Target, a META domain-containing protein from Lentzea (possibly a single domain of it): MRELEGAWTVDGLVADGDVSPLPAGVKATISFEEGRIHVHGGCNSGSADGCEVDGRTITFGPLVSTLMLCGPDEMAVEHAVFTVLGRGEVTYRVDGEAVTLTNAEGAGLRLRR

Starting binder, a nanobody (VHH) of 122 residues: QVQLQESGGGLVQAGGSLRLSCAASGNISGIAATGWYRQAPGKEREFVASITRDGETNYADSVKGRFTISRDNAKNTVYLQMNSLKPEDTAVYYCAVPFLLTGRVYDYRIYWGQGTQVTVSS

Structure prediction before any mutation:
């Protein structure tokens, strides 16, 4: 967990092998601390407990979040973020200062500090 | 299924007021929030206002201070009071709700109403 600790900005959405930037003005973040994931998906914020790392696999408990409405771009980013995280398991790859999380279905998030 | 029925649109002079209604029926147990969006011809749909089940409200900057969202739980209806209307408020207004299909955040859907036209003349 040491290399993942702290706050990360989501700067790309991974789908079908392609990486897309976030729409202008939408901010999304993820942080890892003390066995917990905290996420801001663009509109709503949430967290999951029981965060553990085994090799390059991160597992965590159910993601719980608020459910408010925002603009269409924020809601679209949030849907993508929660889809990546919603199954409770991702793998990660470190590439320089960037980290890419992907789930078993190939959806992912590109993170930077 | 949840059904949303909008009403209250129409033609109004600049400076006037309208109140839009969004009545929800059917399977309403999963509704966590209700929002209003609008779309003018040739423009992207934009957020206007929302209210959560707990009563927390959110407004776009362009309408803050002029529009008020509220809820009448007895009628399962959300209102948008629009005051000091301007020609740039002219749009089709859509009511929307997020709905959790399985109780999991990755499996929610947004249900939309059919829209109601608001036209503000100068």

The site centres on a loop of the target running from Leu63 to Gly71, with helical residues such as Pro72, Met75 and Phe82 alongside. At the start, the binder's CDR1, CDR2 and framework meet the target between Leu67 and Pro72, while CDR3 reaches Leu63, Leu67, Leu69, Met75, Phe82, Gly86 and Arg87. Residues are numbered sequentially along each chain, not by an antibody scheme.

All structures and effects here are computed, from predicted complexes assessed at their interface, and none is measured. Each trial modifies the current lead, initially the starting binder, and is compared with it.

## Trial 1: S50T and Y106V

With S50T in CDR2 and Y106V in CDR3, predicted affinity falls. In the starting binder, Ser50 hydrogen bonds to the backbone of the target's Leu69, and Tyr106 lies against the target's Gly86 and Arg87. The variant has no reliably modelled pose, so its contacts are unknown. Threonine may crowd the hydrogen bond, or valine may be too short to replace the ring, but this trial cannot separate the two. Neither is kept.

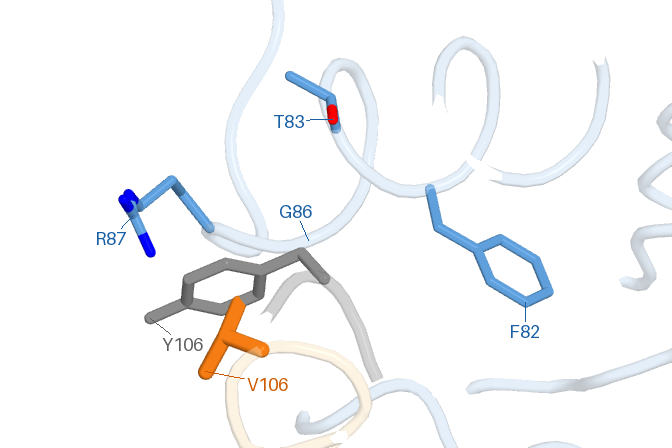
Y106V near the target's Phe82, Gly86 and Arg87, with the old side chain gray, the new one orange and target residues blue. Here and below, any dashes link polar atoms that lie close in one sampled model; some don't hold up in repeat predictions, and the text doesn't count them.

## Trial 2: Y108G

The predicted effect of Y108G, in CDR3, is negative. The binder's Tyr108 rests on the target's Met75, and with glycine the complex can no longer be modelled with confidence. Removing the side chain gives up that packing and may also loosen CDR3. Tyrosine stays.

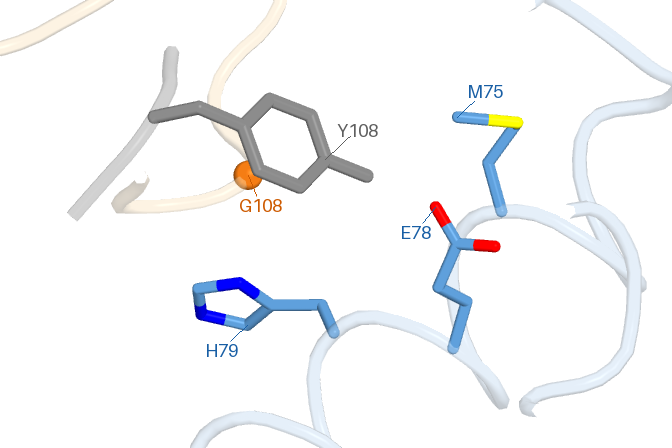
Y108G laid onto the earlier design's pose, near the target's Met75, Glu78 and His79.

## Trial 3: P98F

Computed binding goes up with P98F, near the start of CDR3. The binder's Pro98 touches only the target's Leu69, whereas phenylalanine spans Leu67, Leu69 and Met75. The binder's Asn58 also gains a hydrogen bond to the Leu69 backbone. A flat, nonpolar ring suits these leucine and methionine side chains, and probably fills space that proline leaves open. This variant becomes the current lead.

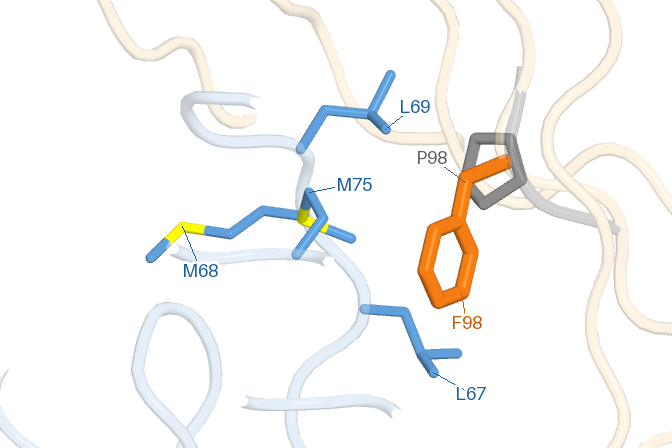
P98F with the target's Leu67, Met68, Leu69 and Met75.

## Trial 4: A33M

A33M, in CDR1, makes predicted affinity fall sharply. The binder's Ala33 sits directly against the target's Leu69, and the methionine variant yields no dependable pose. Methionine is chemically a fair partner for leucine, so the likelier problem is a lack of room for anything much longer than a methyl group. The substitution is dropped.

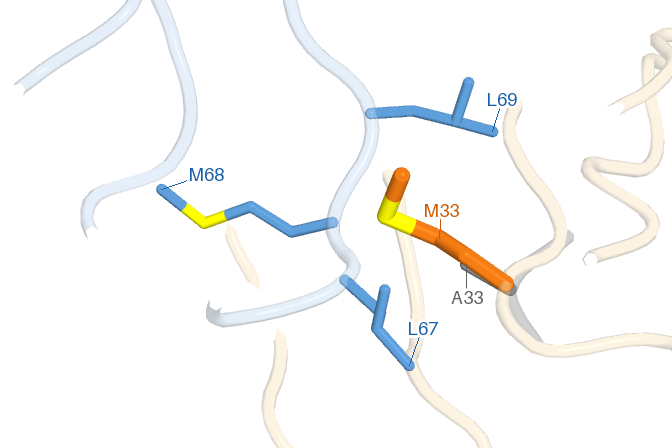
A33M laid onto the earlier design's pose, beside the target's Leu67, Met68 and Leu69.

## Trial 5: S50W

For S50W, in CDR2, the predicted effect is strongly negative. In the current lead, Ser50 both touches the target's Leu69 and hydrogen bonds to its backbone. With tryptophan, the binder's placement becomes uncertain. The indole ring lacks serine's hydroxyl and is probably far too large to sit so close to the target's main chain. Serine is retained.

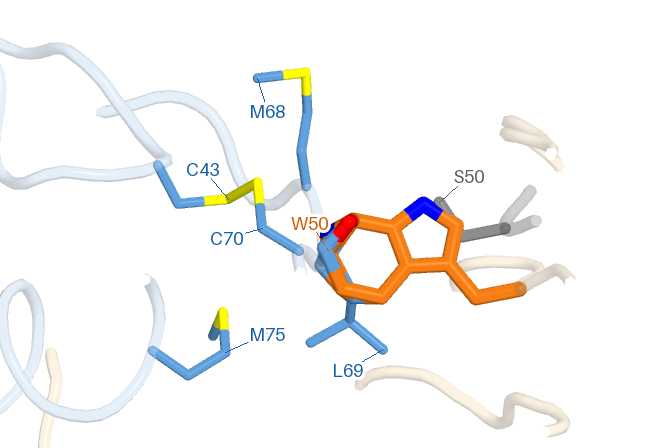
S50W with the target's Met68, Leu69, Cys70 and Met75.

## Trial 6: I110E

Computed binding goes down steeply with I110E, late in CDR3. The binder's Ile110 makes a nonpolar contact with the target's Met75, and no convincing complex emerges with glutamate. A carboxylate here would probably have to shed water without finding a charged partner. The current lead keeps isoleucine.

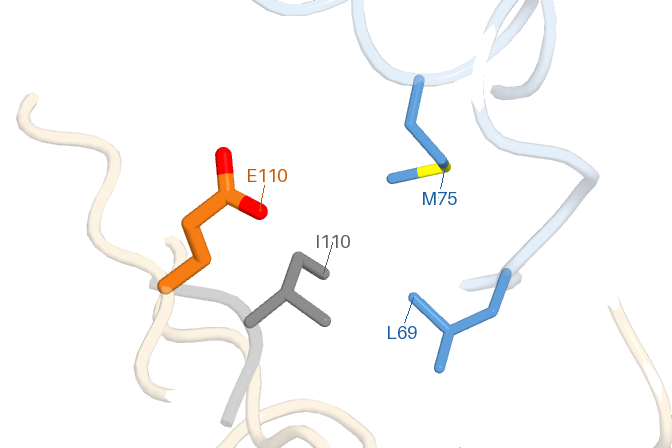
I110E beside the target's Leu69 and Met75.

## Trial 7: E56L and Y108R

When E56L in CDR2 is combined with Y108R in CDR3, predicted affinity rises sharply. The binder's residue 56 makes no lasting target contact as either glutamate or leucine. In the current lead, Tyr108 hydrogen bonds to the backbone of the target's Met75 and leans on His79. Arginine instead hydrogen bonds to the target's Ser65, lies against Glu78 and Phe82, and forms a salt bridge with Glu78. Elsewhere, the binder's Ile110 gains contact with the target's Leu69, and its Tyr106 loses contact with Phe82.

Arginine's long stem and charged tip suit a patch that mixes aromatic, polar and acidic groups. That makes Y108R the more plausible source of the gain, though neither substitution is tested alone. Both are carried forward.

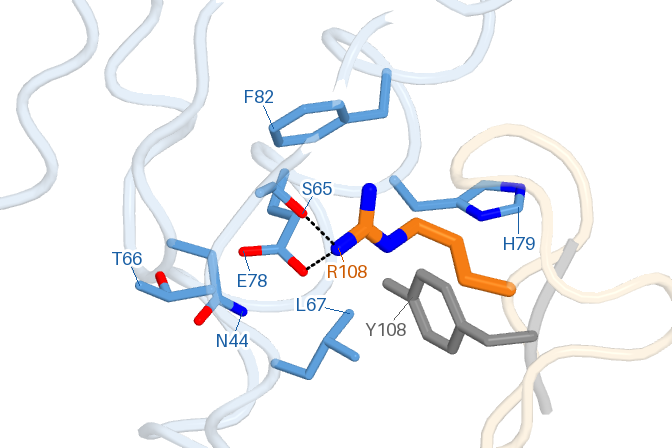
Y108R among the target's Ser65, Glu78, His79 and Phe82.

## Trial 8: F99Y

F99Y, in CDR3, leaves predicted affinity about the same. Neither ring is in steady contact with the target, so the added hydroxyl has no evident partner there. The binder's Tyr37 stops packing against the target's Cys70, at no apparent cost. The current lead keeps phenylalanine.

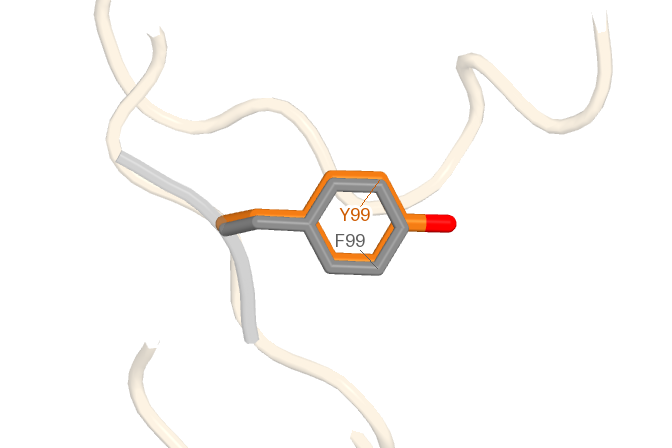
F99Y, with no target residue close enough to be drawn.

## Trial 9: G103D

The predicted effect of G103D, also in CDR3, is positive. The binder's residue 103 has no persistent target contact before or after, so the contacts do not explain the gain. Aspartate might restrain the loop, which glycine leaves flexible, but that is conjecture. Asp103 joins the current lead.

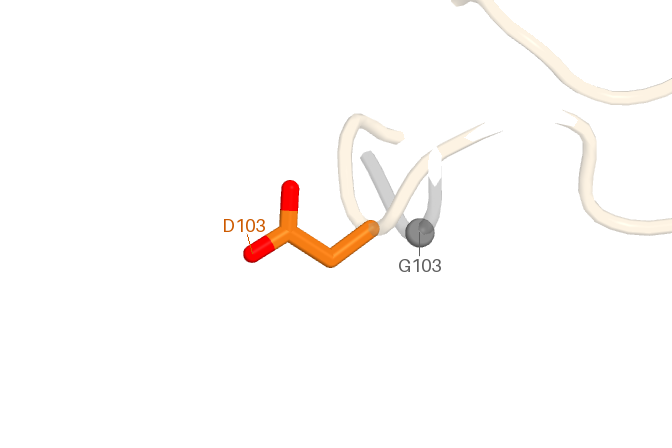
G103D, with no target residue near enough to be drawn.

## Trial 10: R104N and Y106P

R104N and Y106P, made together in CDR3, send computed binding far down. The binder's Arg104 only grazes the target's Arg87, and asparagine makes no regular contact. Proline at 106 keeps tyrosine's contact with the target's Gly86 but loses Arg87. Leaving Arg87 unengaged may be costly, and proline may distort the loop, but the loss cannot be assigned to either substitution. Both are discarded.

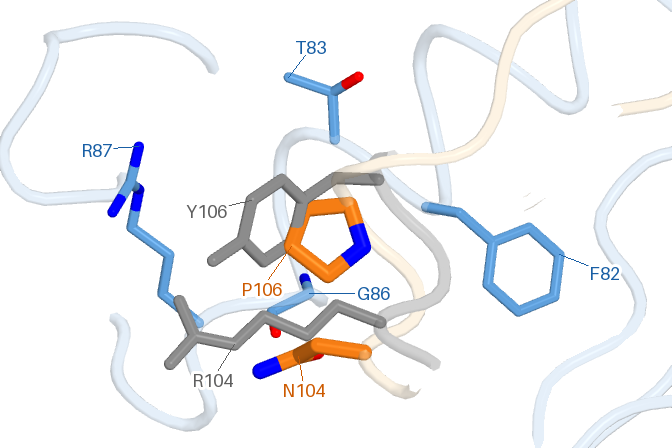
R104N and Y106P near the target's Phe82, Gly86 and Arg87.

## Trial 11: G35R

Predicted affinity falls a long way with G35R, at the end of CDR1. The binder's Gly35 just brushes the target's Leu69, and the arginine variant has no trustworthy pose. A long, charged side chain probably takes up the space that Leu69 needs, in surroundings too nonpolar to accommodate the charge. Glycine remains.

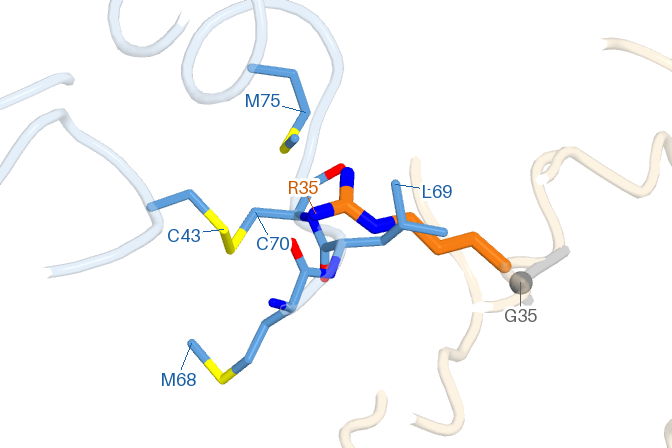
G35R laid onto the earlier design's pose, near the target's Met68, Leu69, Cys70 and Met75.

## Trial 12: Y106D

With Y106D, in CDR3, computed binding goes up. Tyrosine packs against the target's Gly86 and Arg87, while aspartate keeps the Gly86 contact and forms a salt bridge with Arg87. The position evidently does not need an aromatic ring, and pairing with the arginine's charge seems to be worth more than resting against it. The valine and proline tried earlier, each alongside another substitution, could not offer that pairing. Asp106 is carried forward.

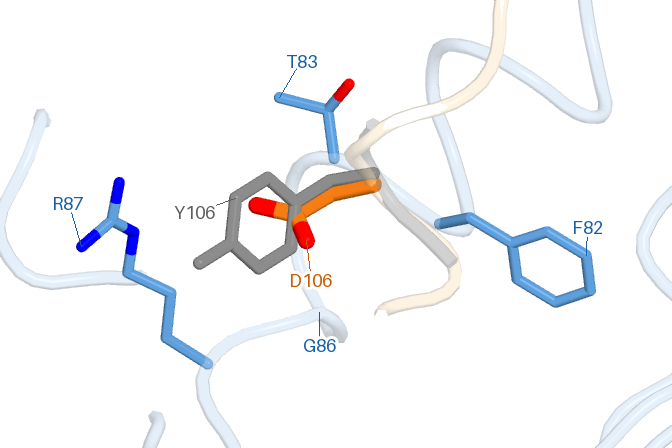
Y106D with the target's Phe82, Gly86 and Arg87.

## Trial 13: L100M

The predicted effect of L100M, in CDR3, is neutral. Leucine and methionine both lie against the target's Leu67, suggesting that either mid-sized nonpolar side chain serves. The binder's Glu44 is no longer close to the like charge of the target's Asp73, but this brings no net benefit. Leucine stays.

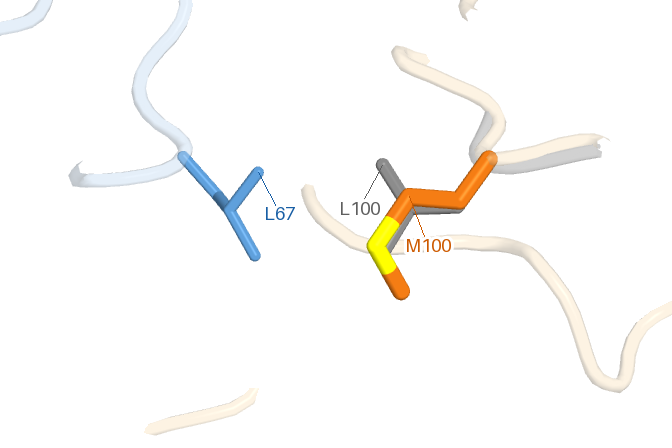
L100M beside the target's Leu67.

## Trial 14: R108I

R108I, in CDR3, causes a large fall in predicted affinity. In the current lead, Arg108 hydrogen bonds to the target's Ser65, although the earlier salt bridge with Glu78 is no longer seen. Isoleucine cannot make that hydrogen bond and only skims the target's Leu67 and Phe82. Taken with the glycine and tyrosine results, this suggests that the position needs reach and a polar tip. Arginine is kept.

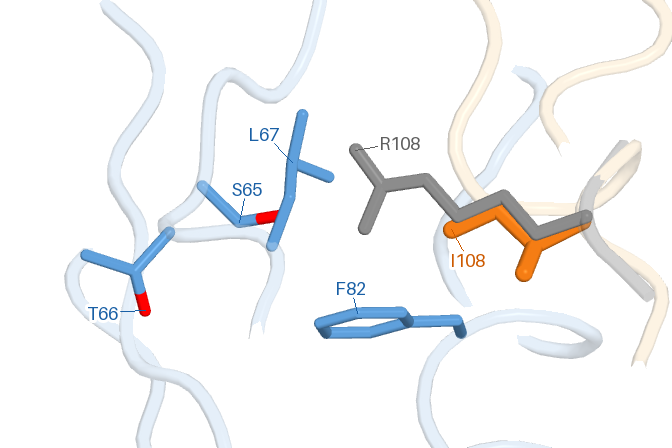
R108I with the target's Ser65, Thr66, Leu67 and Phe82.

## Trial 15: F98W

Computed binding goes down with F98W, in CDR3. Tryptophan touches the same target residues as phenylalanine, namely Leu67, Leu69 and Met75, while the binder's Tyr37 loses contact with the target's Gly71. The larger ring reaches nothing new and may nudge the neighbouring packing apart. Phenylalanine, between proline and tryptophan in size, appears the best fit of the three and is retained.

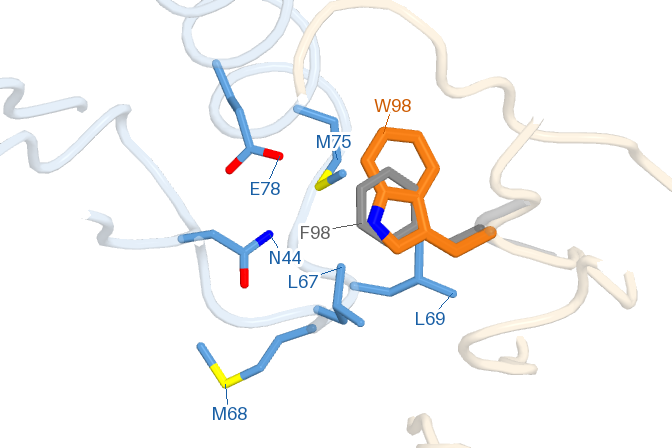
F98W among the target's Leu67, Leu69 and Met75.

## Trial 16: S50I

S50I, in CDR2, has a strongly negative predicted effect. The binder's Ser50 touches the target's Leu69 and hydrogen bonds to its backbone, whereas the isoleucine variant cannot be placed with any certainty. Isoleucine removes the hydroxyl and adds a branched side chain, and its nonpolar character apparently does not compensate. It is not adopted.

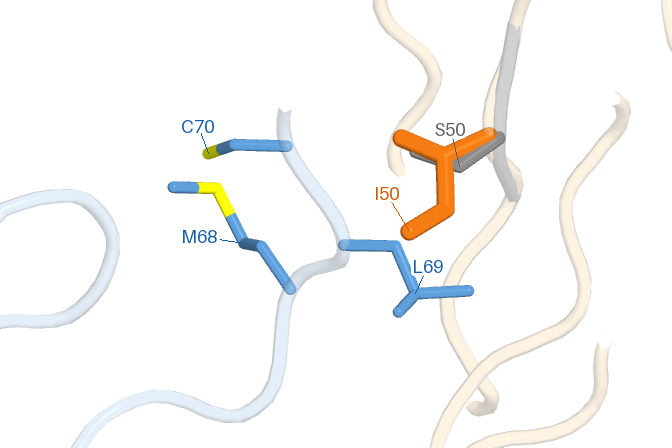
S50I laid onto the earlier design's pose, beside the target's Met68, Leu69 and Cys70.

## Trial 17: S50T

With S50T, this time alone, predicted affinity falls steeply. The pose shifts, and threonine holds no steady target contact, giving up serine's packing and hydrogen bond with the target's Leu69. The binder's Phe47 also loses Leu69, its Thr52 loses the target's Met68, and its Glu44 moves away from the target's Asp73.

Threonine still has a hydroxyl, so the extra methyl group is the likely cause. Tight space would account for the tryptophan and isoleucine results too. S50T could also explain the loss in trial 1, although Y106V is never tested alone. Serine stays.

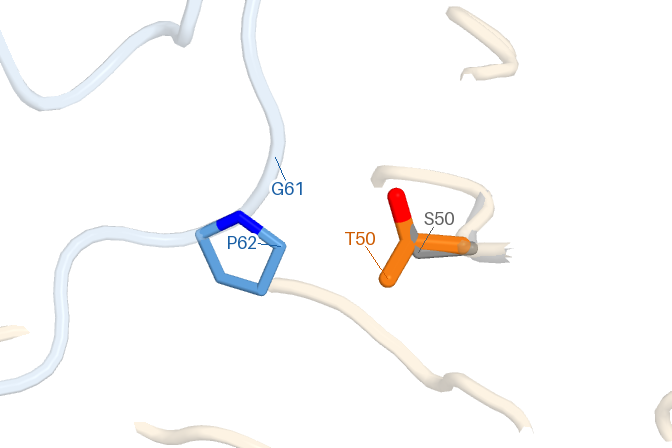
S50T with the old binder laid onto the new pose, near the target's Gly61 and Pro62.

## The final design

The best design overall comes from trial 12 and carries E56L, P98F, G103D, Y106D and Y108R. Its predicted affinity is far above that of the starting binder, and its interface is modelled with confidence.

Final sequence: QVQLQESGGGLVQAGGSLRLSCAASGNISGIAATGWYRQAPGKEREFVASITRDGLTNYADSVKGRFTISRDNAKNTVYLQMNSLKPEDTAVYYCAVFFLLTDRVDDRRIYWGQGTQVTVSS

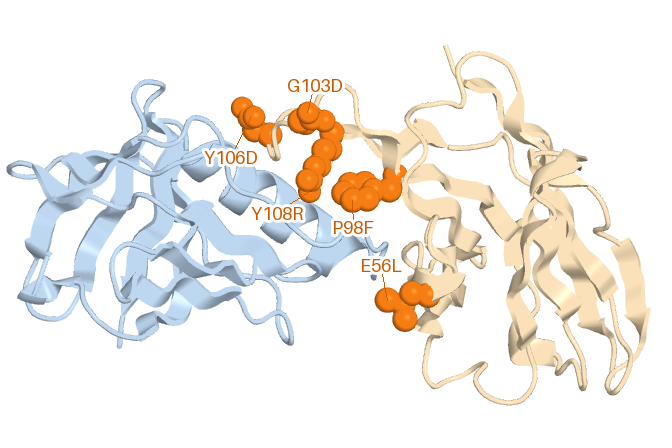
The whole final complex, with the target pale blue, the binder pale orange and the side chains that differ from the start as orange spheres.

## What this target wants from a binder

The predictions favor a close, mostly nonpolar fit around the target's Leu67, Leu69 and Met75. On the binder, this means phenylalanine at 98, isoleucine at 110, and leucine or methionine at 100. Next to Leu69 they favor small residues: Ala33, Gly35 and Ser50, which hydrogen bonds to the target's backbone. The binder's Tyr37 and Phe47 hold the target's Cys70 region, and its Val105 covers Leu63 and Phe82, though none of these is varied.

Beyond that core, the predictions favor specific polar partners, with the binder's Arg108 reaching the target's Ser65 and its Asp106 pairing with Arg87. Asp103 helps for reasons the contacts do not reveal, and the contribution of Leu56 is unresolved.

They disfavor added bulk at binder positions 33, 35 and 50, even a single methyl group at 50. They also count against tryptophan at 98, glutamate at 110, and glycine or isoleucine at 108.